Q: The target is the molybdopterin synthase sulfur carrier subunit from Powellomycetaceae.

Target sequence: MAKNFQVLYFASARDATLAREETLSIPDDCHTLPVPQLIRNLTARHPGLQAVFKSAILAINNQYVDHAGRELDGGRMVEVKPGDEVAVIPPVSGG

Starting minibinder: SDDEEEEALREIEKMIIEAITKVVEILMKQSDDPERKKRLRRLAKILLKYLKEIDKAQEELEQ

Predicted starting complex, target first:
């Protein structure tokens, strides 16, 4: 069975990828995908995301996480699972 | 007009992202007040829901 998850791109992430969303796969030899690996995979796929991830806010299933995968509420470590929805939300800077 | 609506949606998107940024900054301070954390978590989820609705509206306007 395919192990897919969805990524939503907002603001400058949408500009860097030319997409509002993508469906991506978890590698066959993995049950889940760690957040640092997700970031590396997305940046390899879309090099413009390198700048975005300097400050982007991430959410997995509406739970905000840091770039190590730690939930900002409660500190639990999470990884991307099949069926998850990841949001890439670059902050508006310079305001 | 479509141009005015598009500009408004971009402005609303910016405002929502700014609000998300502020809430996330407060959550990163590692408060040990669980009720404050619950309120902020609820707010952050609501803001993300609205960000997705704005994205849907932007996509529909492009069609």
């Amino acid at each position: 069975m395919a192990k897919n998850f969805q990524v939503l791109y907002f603001a400058s992430a949408r500009d860097a990828t030319l997409a509002r969303e993508e469906t991506l796969s978890i590698p066959d030899d993995c049950h889940t995908l760690p957040v640092p690996q997700l970031i590396r995979n997305l940046t390899a796929r879309h090099p413009g995301l390198q700048a975005v991830f300097k400050s982007a806010i991430l959410a997995i299933n509406n739970q905000y996480v840091d770039h190590a995968g730690r939930e900002l509420d409660g500190g639990r470590m999470v990884e991307v699972k099949p069926g998850d929805e990841v949001a890439v939300i670059p902050p508006v800077s310079g305001g | 007009s479509d141009d005015e609506e598009e500009e408004a949606l971009r402005e609303i998107e910016k405002m929502i992202i700014e609000a998300i940024t502020k809430v996330v900054e407060i959550l990163m301070k590692q408060s040990d007040d669980p009720e404050r954390k619950k309120r902020l978590r609820r707010l952050a989820k609501i803001l993300l829901k609205y960000l997705k609705e704005i994205d849907k509206a932007q996509e529909e306007l492009e069609q």

A: Every structure and binding outcome here is a computer prediction, not a measurement.

Q: The starting design is our reference. What does V24F/K45E/L51K/E62D do?

A: It is predicted to bind far worse, with no reliable placement on the target. Binder Val24 normally nestles against target Ile57, Tyr64 and Leu72, and binder Leu51 against target Phe10 and Ile89. Added bulk and charge may disrupt these largely nonpolar patches.

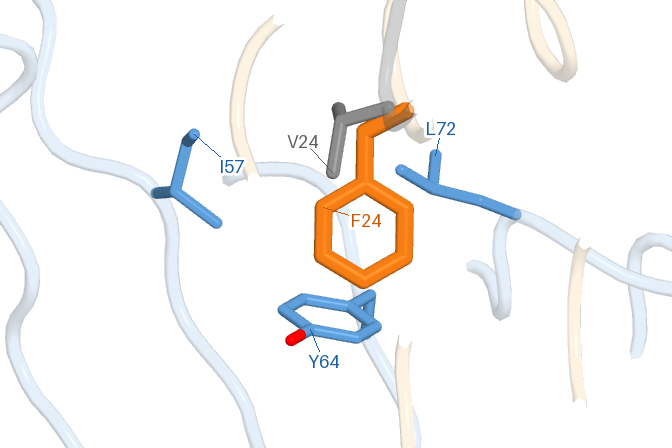
V24F overlaid on the earlier pose beside target Ile57, Tyr64 and Leu72, with the old side chain gray, the new orange and target residues blue. Throughout, dashed lines are the polar contacts of just the one model drawn; the text goes by what most predictions agree on, which may be fewer bonds.

Q: And T21D/K45E/L51V/Q58E?

A: Expect a much weaker binder. The new Glu58 forms salt bridges with target Arg14 and Arg20, while Asp21 and Glu45 settle against target Pro91 and Asn62. However, the shorter Val51 loses target Ile89, and charge beside a proline may be costly.

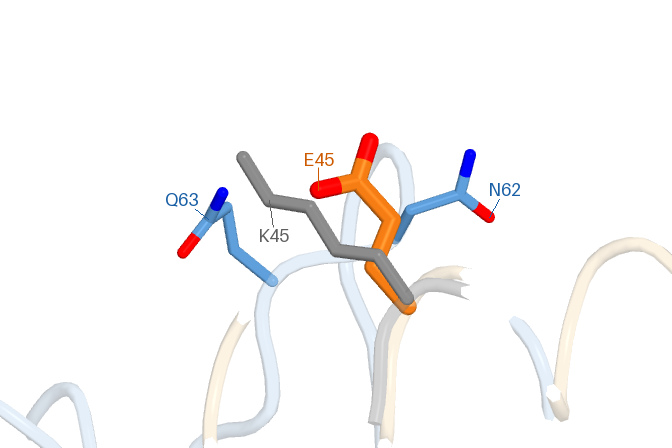
K45E near target Asn62 and Gln63.

Q: What about K14L/L51I?

A: The pair is predicted to bind worse. Binder Leu14 still meets target Val92, though binder Ile17 no longer does. Ile51 keeps target Phe10 but loses Ile89, suggesting that shape matters here as well as hydrophobicity.

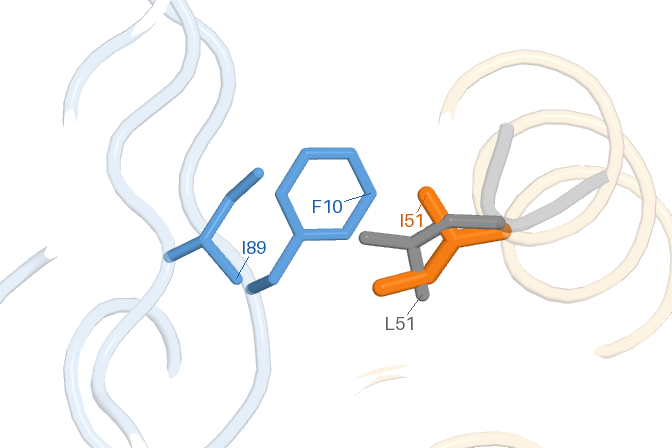
L51I with target Phe10 and Ile89.

Q: How does I20P/L48H/L51A/E62D fare?

A: Predicted binding is far worse, and the pose is uncertain. Binder Ile20 and Leu48 both lean on target Tyr64 in the reference. Proline may distort the first helix, while alanine removes most of the side chain that reaches target Phe10.

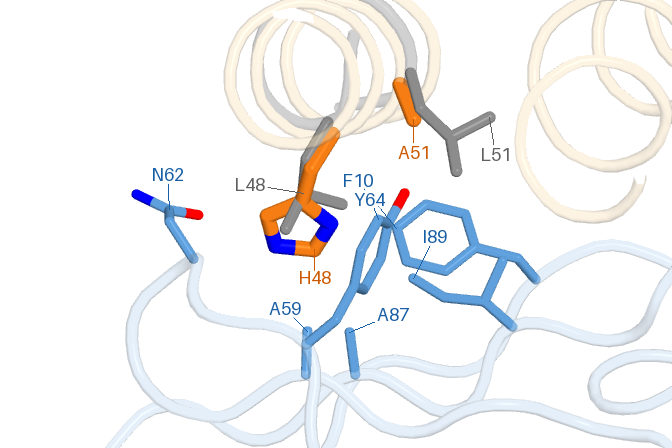
L48H and L51A among target Phe10, Asn62, Tyr64 and Ile89.

Q: What happens with I17A/R41P/L48E/Q58M?

A: This should be a much weaker binder, and no dependable complex emerges. The substitutions trim binder Ile17, which contacts target Ile89, Pro91 and Val92, and remove binder Arg41's salt bridge to target Asp73. A helical proline and a charge beside target Tyr64 could also hurt.

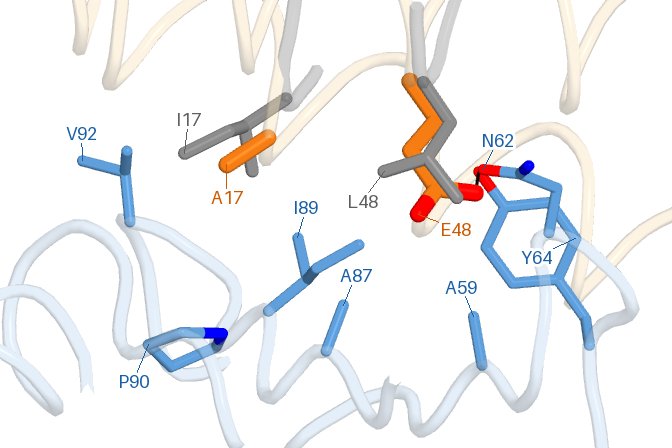
L48E and I17A near target Tyr64, Ile89 and Val92.

Q: And E13Q/K45R/E59M/E62R?

A: It is predicted to bind worse. Binder positions 45 and 59 keep similar contacts, but Glu13 and Glu62 give up their salt bridges to target Arg14 and Arg20. Losing those acids is the likely cost.

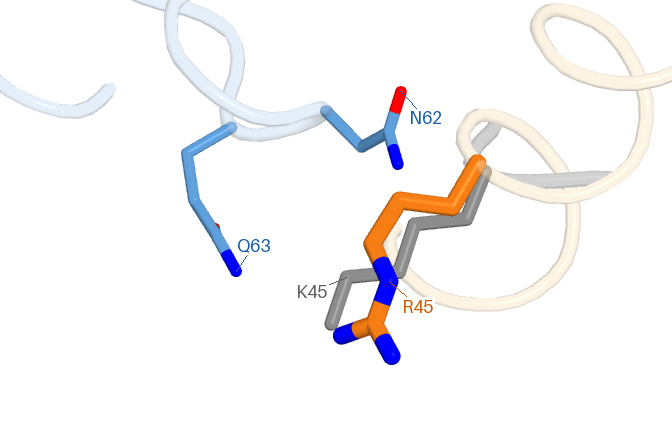
K45R beside target Asn62 and Gln63.

Q: What does L51K/Q58L do?

A: The prediction is a far weaker binder. Leu58 makes no lasting contact. Lys51 still lies against target Phe10 but loses Ile89 and brings positive charge near target Arg14, probably a poor exchange. The binder's salt bridge to target Asp73 also disappears.

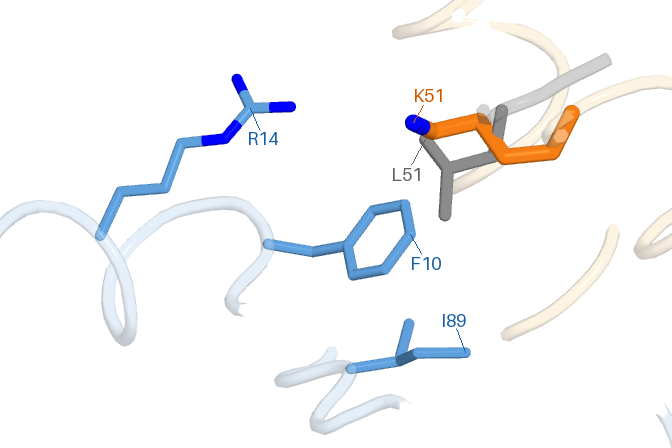
L51K with target Phe10, Arg14 and Ile89.

Q: How about E13W/L48I?

A: It is expected to bind far worse. Trp13 trades a salt bridge for packing against target Phe10 and Ala11, and Ile48 adds target Ile89. Yet binder Ile17 loses Ile89, and binder Ala44 loses its backbone hydrogen bond to target Tyr64, so the new shapes may unsettle the fit.

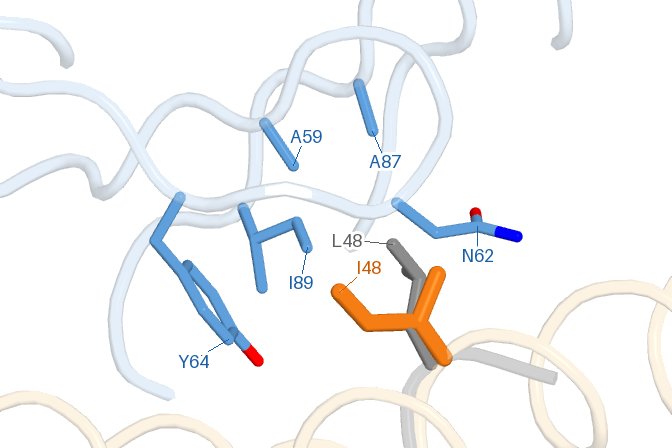
L48I near target Asn62, Tyr64 and Ile89.

Q: What comes of E18Y/T21W/R41N/K45N?

A: Binding is predicted to be much worse, without a trustworthy pose. Binder Thr21 only grazes target Ile57 and Pro91, but tryptophan may need more room than exists there. Asn41 also cannot keep the salt bridge to target Asp73.

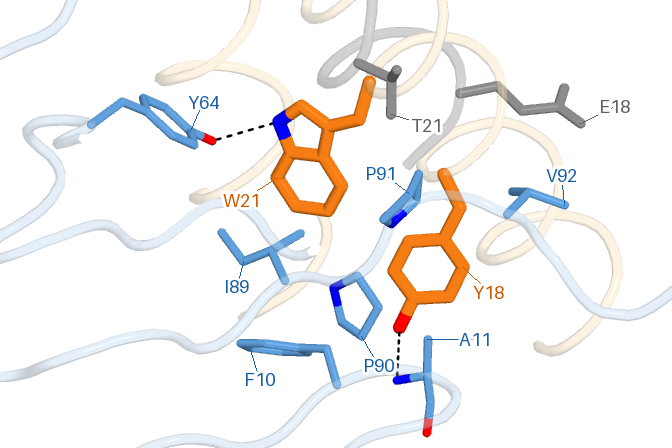
E18Y and T21W near target Ile89, Pro91 and Val92.

Q: And E13Q/I17L?

A: This is expected to be a weaker binder. Gln13 loses the salt bridge to target Arg14, while Leu17 keeps target Val92 but loses Ile89 and Pro91. New hydrogen bonds from binder Thr21 and Gln58 apparently do not compensate.

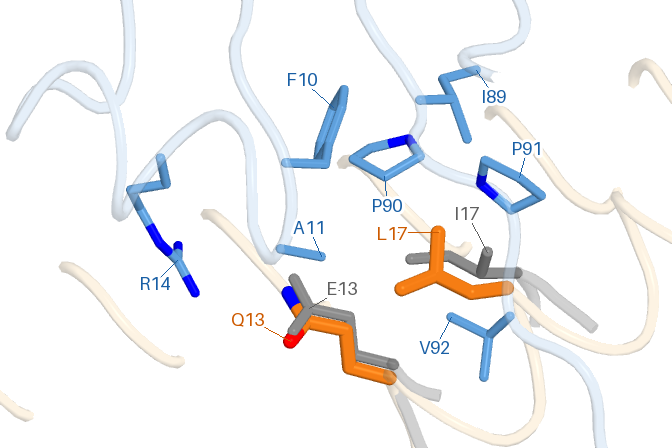
I17L and E13Q with target Arg14, Ile89, Pro91 and Val92.

Q: What about I17V/R41S/A44L/Q58W?

A: It is predicted to bind worse. Val17 preserves its contacts, and Trp58 lies against target Arg14 and Arg20. The trouble may be elsewhere: Ser41 loses target Asp73, and Leu44 loses the hydrogen bond to target Tyr64, from which binder Ile20 also separates.

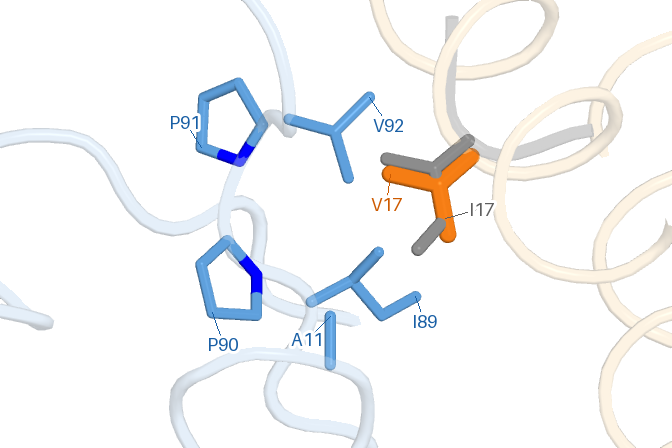
I17V beside target Ile89, Pro91 and Val92.

Q: How does I17K/I20V/V24T/K52N fare?

A: Expect far weaker binding, with no convincing docked arrangement. Charge and polarity enter the nonpolar face of the binder's first helix. Replacing binder Lys52 also removes a salt bridge to target Glu85, so several causes are plausible.

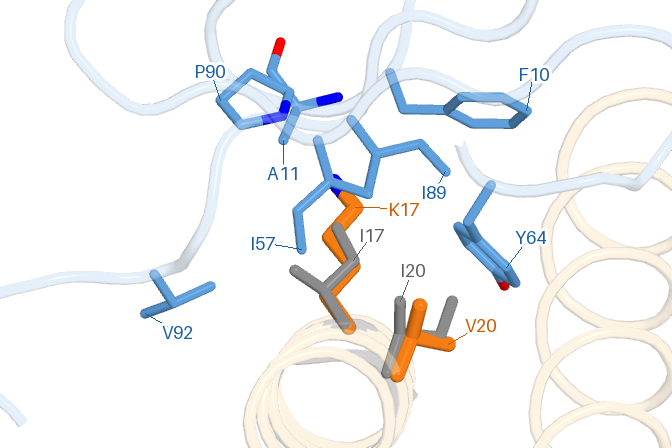
I17K and I20V overlaid on the earlier pose near target Tyr64, Ile89 and Val92.

Q: And E13S/I17V/T21A/L48F?

A: The variant is predicted to bind far worse. Phe48 reaches further, adding target Ala59, Ala87 and Ile89. But Ser13 loses target Arg14, Val17 loses target Val92, and binder Lys52 leaves target Leu8. Extra contact at one site need not improve the whole fit.

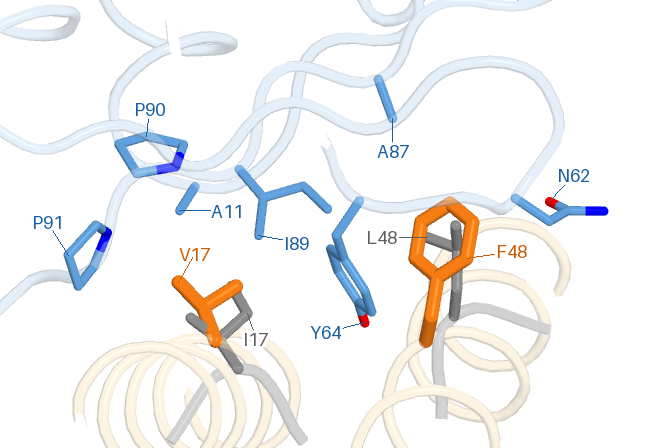
L48F and I17V near target Tyr64, Ala87, Ile89 and Pro91.

Q: What does L51Q/E62K do?

A: It should be a much weaker binder. Polar Gln51 keeps target Phe10 but loses Ile89, while Lys62 turns a salt bridge with target Arg20 into a meeting of like charges. Either could contribute.

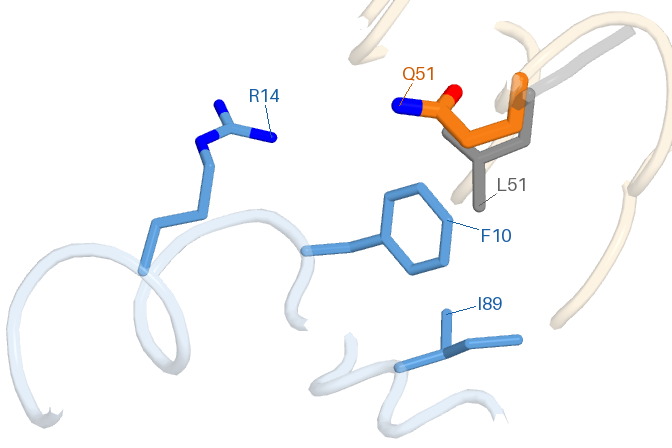
L51Q with target Phe10, Arg14 and Ile89.

Q: What about I17L/L27Q?

A: Predicted binding is essentially unchanged, and the starting design remains the reference. Gln27 merely brushes target Tyr64, Leu72 and Asp73. Leu17 again keeps only target Val92, which hints that E13Q was the costlier half of E13Q/I17L.

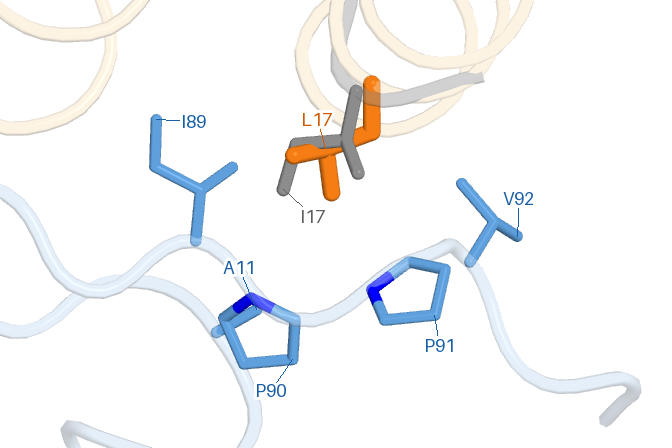
I17L beside target Ile89, Pro91 and Val92.

Q: And E18R/D55H/Q58R/E59A?

A: It is predicted to bind better and becomes the reference. Arg18 keeps target Val92 and adds a hydrogen bond to the backbone of target Ser93. His55 gives up salt bridges to target Arg14 and Arg20 but packs against Leu8, Phe10 and Arg20, a surface that may suit a ring. Ala59 still touches Arg20. These gains may outweigh Arg58's like charge near target Arg14, though no substitution is tested alone.

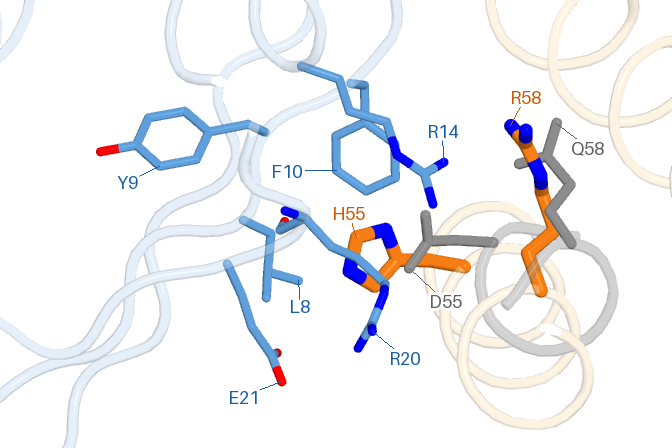
D55H and Q58R with target Leu8, Phe10, Arg14 and Arg20.

Q: From that reference, what does E13D/R41L do?

A: It is expected to bind worse, so the reference stays. Binder Glu13, by now only skimming the target, loses steady contact as aspartate, and binder Arg10 comes near the likewise positive target Arg14. Leu41 keeps target Asp73 and adds Leu72, so the contacts give only a partial explanation.

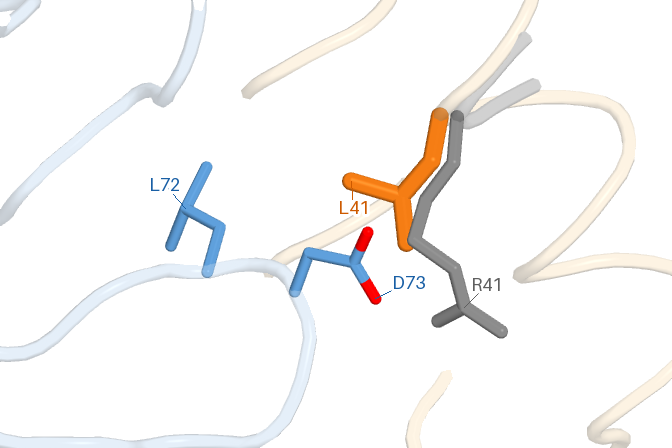
R41L beside target Leu72 and Asp73.

Q: How about L27F/R41M?

A: This is expected to be a stronger binder, and both substitutions are kept. Phe27 reaches target Leu72 and Asp73, where leucine made no steady contact. Met41 stays against Asp73, with which Arg41 had already lost its salt bridge. Binder Met28 regains target Leu72 as binder Val24 leaves it. Better coverage of this edge plausibly explains the gain.

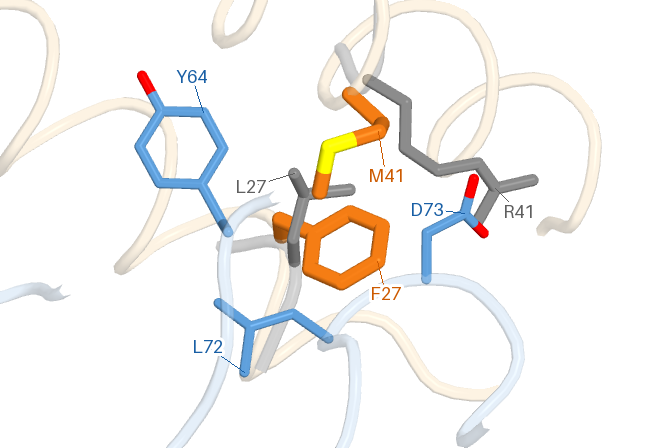
R41M and L27F near target Tyr64, Leu72 and Asp73.

Q: Which design is best overall?

A: The one carrying E18R/L27F/R41M/D55H/Q58R/E59A, which is predicted to bind far better than the start.

Final sequence: SDDEEEEALREIEKMIIRAITKVVEIFMKQSDDPERKKRLMRLAKILLKYLKEIHKARAELEQ

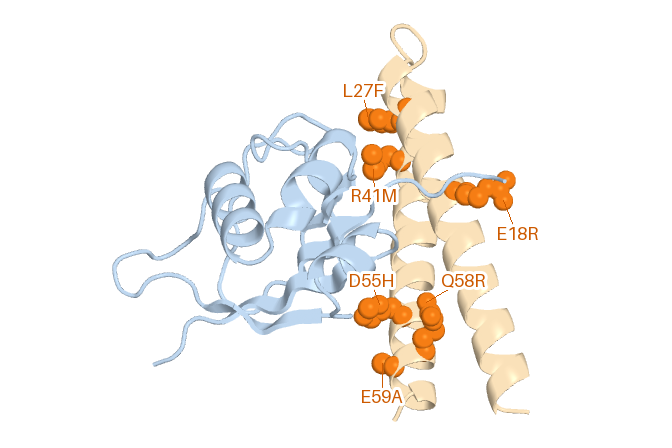
The final complex, with the target pale blue, the binder pale orange and side chains that differ from the start as orange spheres.

Q: What does this target want from a binder?

A: The predictions favor a well-fitted nonpolar core. Binder Ile17 covers target Ile89 and Val92, with leucine apparently tolerated. Binder Ile20, Val24, Ala44 and Leu48 surround target Tyr64, with a backbone hydrogen bond from Ala44. Binder Leu51 spans target Phe10 and Ile89, and every variant replacing it is predicted to bind worse, though always alongside other substitutions.

At the edges, they favor binder Phe27, Met28 and Met41 over target Leu72 and Asp73, Arg18 against target Val92, and His55 against target Leu8 and Phe10. Binder Lys52 pairs with target Glu85, and binder Glu62 with target Arg14 and Arg20. Variants replacing binder Glu13 also fare worse, although it makes no firm contact in the final design.

The predictions argue against helical prolines, charge or extra bulk in the core, and a positive residue at binder position 62. Since the substitutions come in groups, these preferences remain inferences.